Client: How does an antibody grip a surface where hydrophobic side chains lie among charged ones? My target is a phosphohistidine phosphatase from Lentisphaerota.

Target: MLKLFLLRHAKSSWDDISFIDIERPLGKRGLKDAPNMGKYFIKDHKKPHIIISSPARRARETAELFSDTIEYKLDKIHYDQQIYEASLDELMHLIHKIDDAFEKVMLVGHNPGFTDLANHLTSETHIDNIPTCGLFAVGFDVKSWKKIEPGKGVFLFFDYPKKH

Starting Fv: VH: EVQLLESGGRLVQPGGSLTLSCAASGFTFSDYGMSWLRQAPGKGLEWVSGIGAGDSLTYYAASVKGRFTISRDNSKNTLYLQMNSLTADDTAVYYCAKNKLKGTMFLELAYWGQGTLVTVSS VL: DIQMTQSPSTLSASVGDRVNITCRASQSILKYLAWYQQKPGKAPKFLMYKASTLHTGVPSRFSGSGSGTEFTLTISSLQPDDFATYYCQHTIMYPATFGQGTKVEIK

In silico complex, binder last:
Amino acid sequence: MLKLFLLRHAKSSWDDISFIDIERPLGKRGLKDAPNMGKYFIKDHKKPHIIISSPARRARETAELFSDTIEYKLDKIHYDQQIYEASLDELMHLIHKIDDAFEKVMLVGHNPGFTDLANHLTSETHIDNIPTCGLFAVGFDVKSWKKIEPGKGVFLFFDYPKKH
Amino acid sequence: EVQLLESGGRLVQPGGSLTLSCAASGFTFSDYGMSWLRQAPGKGLEWVSGIGAGDSLTYYAASVKGRFTISRDNSKNTLYLQMNSLTADDTAVYYCAKNKLKGTMFLELAYWGQGTLVTVSS
Amino acid sequence: DIQMTQSPSTLSASVGDRVNITCRASQSILKYLAWYQQKPGKAPKFLMYKASTLHTGVPSRFSGSGSGTEFTLTISSLQPDDFATYYCQHTIMYPATFGQGTKVEIK
């Protein structure tokens, strides 16, 4: 079973309006939530085989804090510009190109694309929103990422900071 | 045998400009984040600017943002700091430093150069 | 920005003494704290990271503790080579900031 984990970046800061969007950092809440969500994840789940992140500062900071907490090597995080503010169609294209050597893949990115993707991949589940640092997991009973089809995903779990 | 060698420090008048260089060897330069730091005479350490691995984003302390520009030339294994609109408060020894780990935003500054002195005085 | 505050500013001690240097962050930095040692006229030396992990080659008489906002560097038995200025620095995110330093002097 292929497993896809969608992690929305943690809460960013608006305290310094001089930052352009891609450079906006995590805020105090985001710095707390990212490692905490890593602790909750690794308690019940094994590490992803690969983590692929948007290069936006808030996503990269989320990915690094989460990865350090779950003992995933930081130099093994891959950064892909295509995730930054990606549409549903762009995310589907990216997923279909994932190397089949990786069975457990985590993407770190942004709404609305991640919420749209979560709802697109499952038929039995509908969510209004993946909150900041929210983690949506879906499984696929296929052997190749290029064979993933809309509505064929099996909902695995949905976790987020306020659940704790 | 990581080696970092800063150069370009000199006496400059207030309002002037100056470019510092840091020649790096003993590691794959493009894989690591780099920082500039400074220390005014008799004062503590201040982080000034950083640049991530590869062609990644740049970062600045509030005291220098808008006046200083960090850059790197990975083909020459060289880090640069362009300093504009200098004031007496910029008088310091400037250090180049390398992050401990590849490709990370954590700022563990494991290796430092010997520093280069910038003096801003009329 | 995260502010780092060290105490004391200066500490007088004799060889063999146990010394403690305190570092406080203006907000939680979890465990993401580094310590540096600097002697006059020389670049800082990386001593410790993640609050308590010694850098390679650092003597075991150095130890660190703390998390969140409060951290301590301890030298269990001060040696002649340890008279220097010590700095803490958070490593959690850009921009990095340093404490003001603690000078350890011979009594």

Consultant: It has to cover the nonpolar patches without leaving buried charges unpartnered. All structures and binding outcomes here are computed, and none is measured. Numbering runs sequentially along each chain.

Client: The first candidate has T to S at VH position 104 and M to F at VL position 93. What happens?

Consultant: Predicted affinity is much higher, and both mutations carry forward. VL M93 touches only target L31, whereas F93 also reaches E61, E64 and L65. VH S104 keeps threonine's hydrogen bond to target E64. The ring's broader coverage plausibly helps, though neither mutation is tested alone.

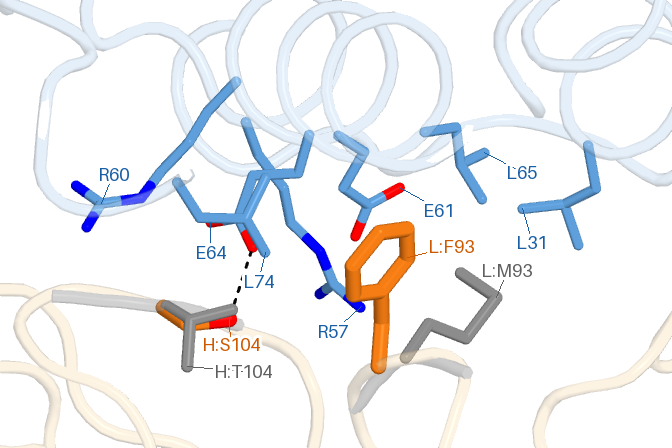
VL M to F at 93 and VH T to S at 104 near target L31, E64 and L65, with old side chains gray, new ones orange and target residues blue. These views use one predicted model apiece and draw its polar contacts as dashes; the text counts only contacts that most of the models share.

Client: What about Y to W at VL position 32 with F to D at VL position 93?

Consultant: It is a far poorer predicted binder, with no reliable placement on the target. VL Y32 normally lies against target L65 and hydrogen-bonds to D68. Tryptophan lacks that hydroxyl, and aspartate at 93 would bring negative charge toward target E61 and E64.

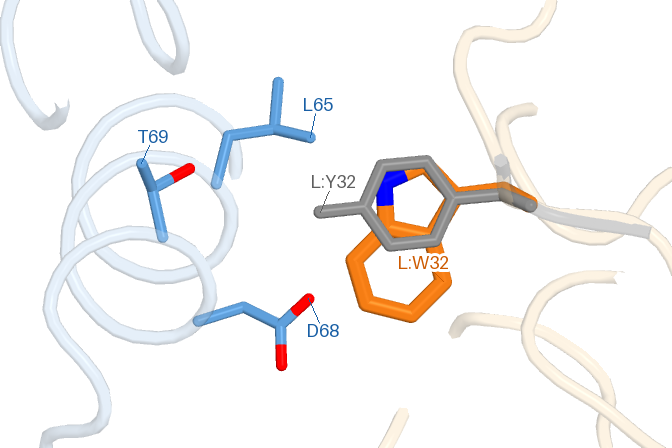
VL Y to W at 32, overlaid on the earlier pose, with target L65 and D68.

Client: Q to E at VL position 27, plus L to M at VL position 30?

Consultant: This underperforms badly in silico. VL E27 only grazes target K28, which glutamine rests against, so opposite charges yield no salt bridge. VL M30 retains leucine's contact with target P35. Elsewhere, VH gains contacts with target F19 and R57 but loses some with R57 and R60, suggesting a shifted fit.

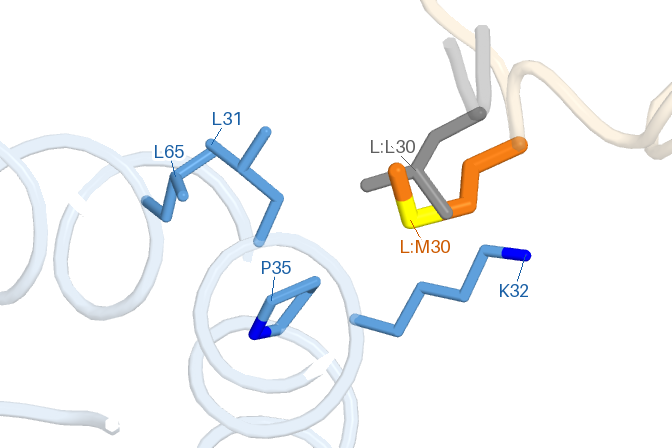
VL L to M at 30 with target L31 and P35.

Client: And Q to P at VL position 27 with F to L at VL position 93?

Consultant: Predicted affinity falls sharply, and the binding position is uncertain. Proline could distort the loop facing target K28, while leucine may cover less of F93's patch.

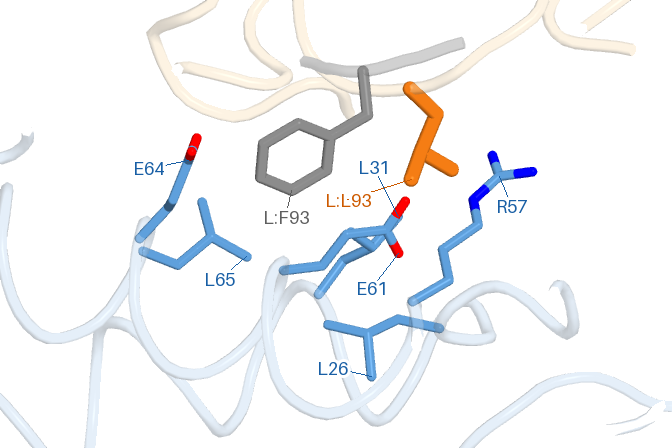
VL F to L at 93 with target L31, E61 and L65.

Client: K to V at VH position 102 and F to Y at VL position 93?

Consultant: The pair does far worse in silico, without a dependable pose. Valine removes the positive VH side chain lying against target D75, and tyrosine adds a hydroxyl that the patch around target L31 may not accommodate.

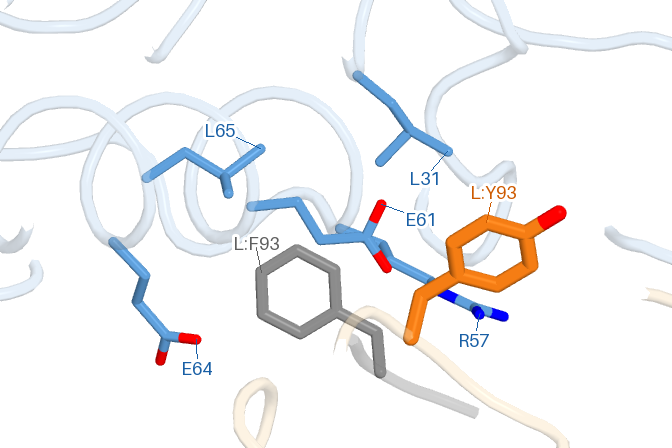
VL F to Y at 93 with target L31, E64 and L65.

Client: Suppose VH position 104 goes from S back to T, with Y to F at VL position 32?

Consultant: That gives a much poorer predicted binder, which cannot be placed confidently. VH T104 already bonds to target E64 in the starting design, so I suspect the lost VL hydroxyl, a partner for target D68. That remains an inference.

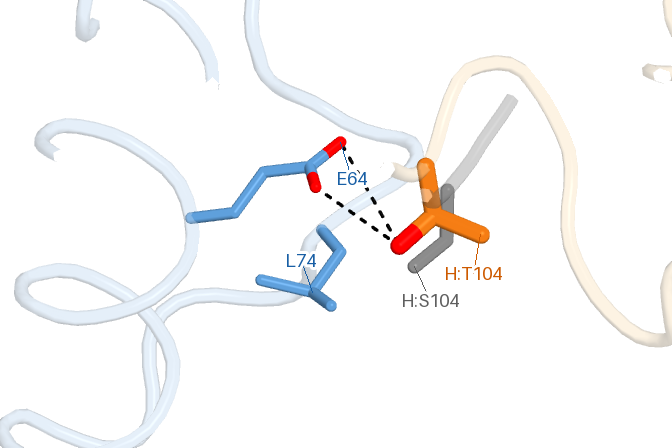
VH S to T at 104 with target E64 and L74.

Client: How do G to P at position 103 and F to Y at position 106 fare, both in VH?

Consultant: Predicted affinity is lower. VH P103 touches target D75 instead of making glycine's backbone hydrogen bond to R60. VH Y106 meets target E64, L65 and L74, just as phenylalanine does. A stiffer loop or a poorly accommodated hydroxyl could be responsible.

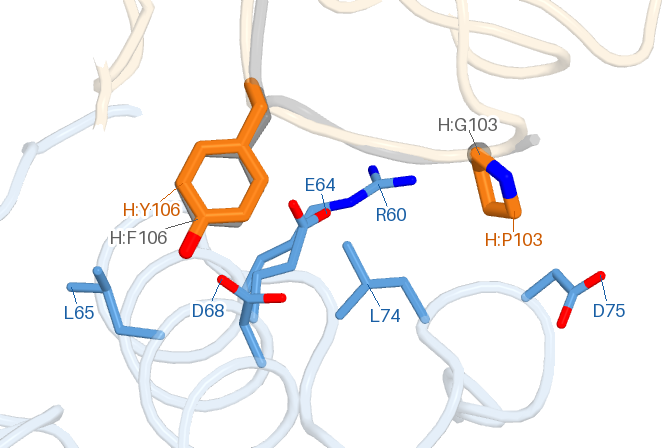
VH G to P at 103 and F to Y at 106 with target R60, L65, L74 and D75.

Client: S to N at VH position 104, alongside K to R at VL position 50?

Consultant: It underperforms heavily in silico, leaving no trustworthy pose. VH S104 bonds to target E64, and VL K50 forms a salt bridge with target D68. Both replacements could bond similarly, so their extra bulk may be the difficulty.

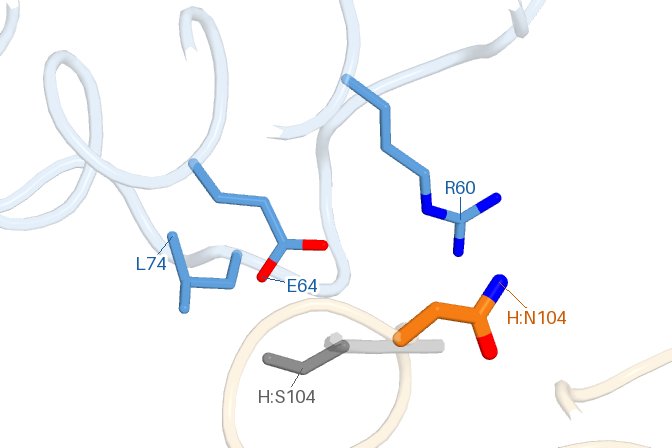
VH S to N at 104, overlaid on the earlier pose, with target R60 and E64.

Client: L to F at VH position 57 and M to S at VH position 105?

Consultant: This is a better predicted binder and becomes the best design so far. VH F57 extends leucine's contact with target E23 to I22 and R57. VH S105 gives up methionine's packing against target R57, R60 and E61, but keeps the backbone bond to E64 and adds a side-chain one. Either change could help, and the gain comes despite VH G103 losing its bond to target R60.

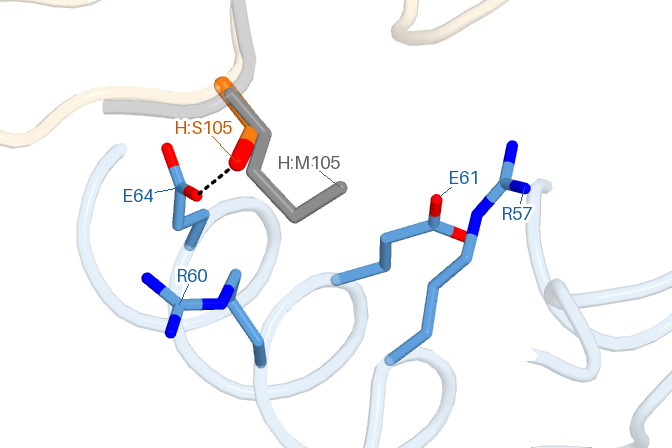
VH M to S at 105 with target R57, R60, E61 and E64.

Client: Then S to F at VH position 105 with F to S at VL position 93?

Consultant: Predicted affinity drops steeply, and no convincing pose emerges. The exchange removes both VH serine's hydroxyl at target E64 and the VL ring over target L31 and L65.

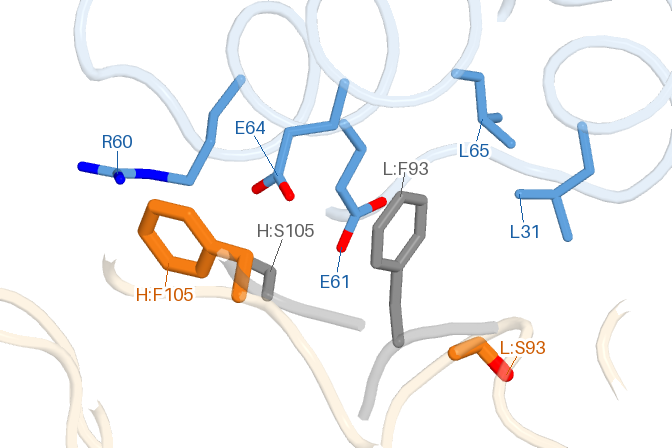
VH S to F at 105 and VL F to S at 93, overlaid on the earlier pose, with target L31, E64 and L65.

Client: F to Y at VH position 106 and F to R at VL position 93?

Consultant: It is a far weaker predicted binder, and its placement is unresolved. Both phenylalanines contact target L65, so more polar replacements may suit that surface poorly, even with glutamates near the arginine.

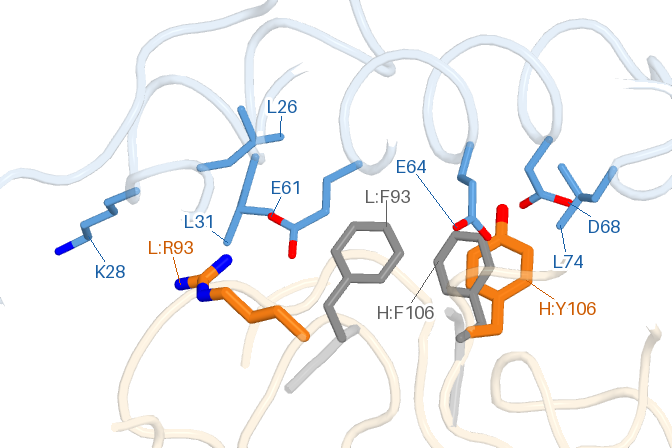
VH F to Y at 106 and VL F to R at 93, overlaid on the earlier pose, with target L31, E64 and L74.

Client: K to Y at VL position 31, with F to Y at VL position 93?

Consultant: In silico it trails by a wide margin, with no credible pose. Tyrosine cannot reproduce VL K31's salt bridge to target D68. VL Y93 now features in two losing pairs, which is suggestive without isolating it.

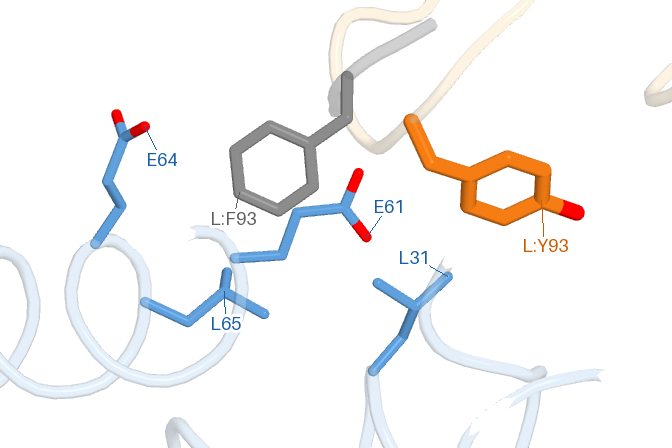
VL F to Y at 93, overlaid on the earlier pose, with target L31, E61 and L65.

Client: In VH, F to Y at position 57 and S to F at position 104?

Consultant: Predicted affinity is far lower, and the docking is uncertain. VH Y57 would add a hydroxyl near target I22, while VH F104 would put a bulky ring where serine bonds to target E64. Crowding is one possibility.

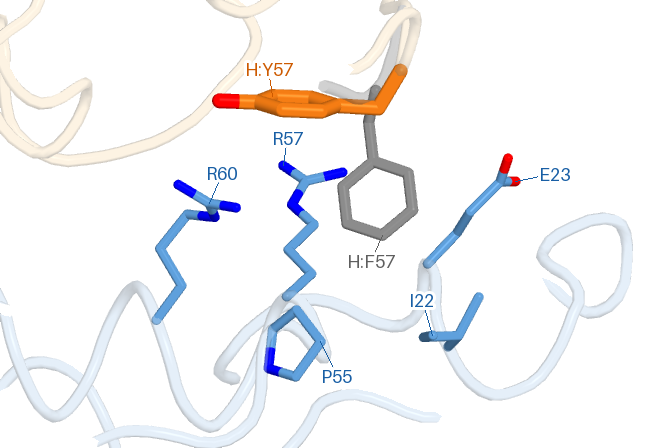
VH F to Y at 57, overlaid on the earlier pose, with target I22, E23 and R57.

Client: Y to W at VH position 59 and G to P at VH position 103?

Consultant: This candidate greatly underperforms in silico. VH W59 scarcely reaches target R57, which tyrosine lies against. VH P103 trades glycine's faint contacts with target R60 and E64 for D75, and VL I92 loses target L65. The larger ring and rigid proline may disturb the fit.

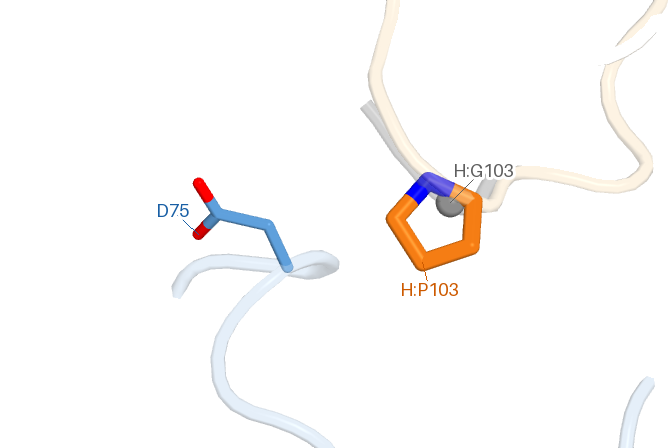
VH G to P at 103 with target D75.

Client: L to R at VH position 101 and G to K at VH position 103?

Consultant: The pair outperforms the best design so far in silico, and both mutations stay. VH L101 only brushes target L74, whereas R101 forms a salt bridge with D68. VH K103 rests against target D75, as proline does in the losing candidates, so charge or flexibility may matter more than contact alone. The gain survives VH K65 losing its bonds to target D16 and S18, and VH S104 its bond to E64.

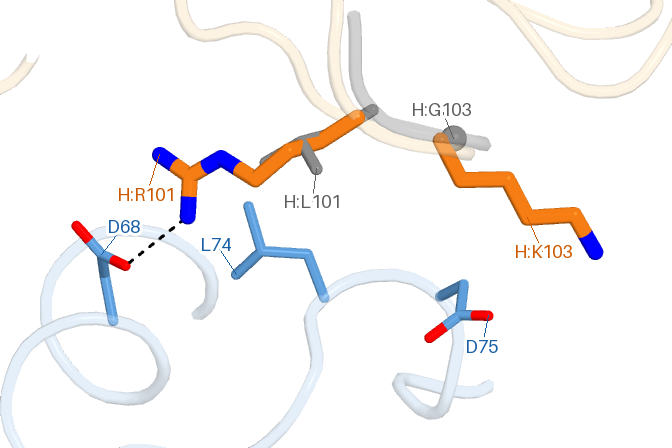
VH L to R at 101 and G to K at 103 with target D68, L74 and D75.

Client: Which design is best overall?

Consultant: That last candidate, a far better predicted binder than the start, with a confidently modelled interface. It carries VH F57, R101, K103, S104 and S105, plus VL F93.

Final Fv: VH: EVQLLESGGRLVQPGGSLTLSCAASGFTFSDYGMSWLRQAPGKGLEWVSGIGAGDSFTYYAASVKGRFTISRDNSKNTLYLQMNSLTADDTAVYYCAKNKRKKSSFLELAYWGQGTLVTVSS VL: DIQMTQSPSTLSASVGDRVNITCRASQSILKYLAWYQQKPGKAPKFLMYKASTLHTGVPSRFSGSGSGTEFTLTISSLQPDDFATYYCQHTIFYPATFGQGTKVEIK

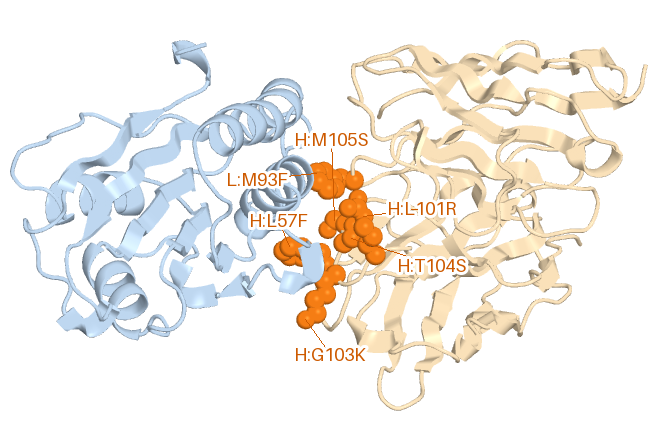
The final complex, with the target pale blue, the binder pale orange and side chains that differ from the start as orange spheres.

Client: So what does this target want?

Consultant: The predictions favor phenylalanines on its nonpolar patches: VL F93 over target L31 and L65, VH F106 over L65 and L74, and VH F57 beside I22. Its acidic residues suit cations and hydroxyls: VH R101, VL K50 and VL Y32 at target D68, VH K102 and K103 near D75, and VH S105 at E64. They also favor keeping VH Y59 against target R57 and VL Q27 against K28.

Mutations always come in pairs here, so individual blame is tentative. Still, the predictions argue against replacing VL F93, adding hydroxyls to those phenylalanines, removing VL Y32's hydroxyl, enlarging VH S104 or putting proline at VH position 103.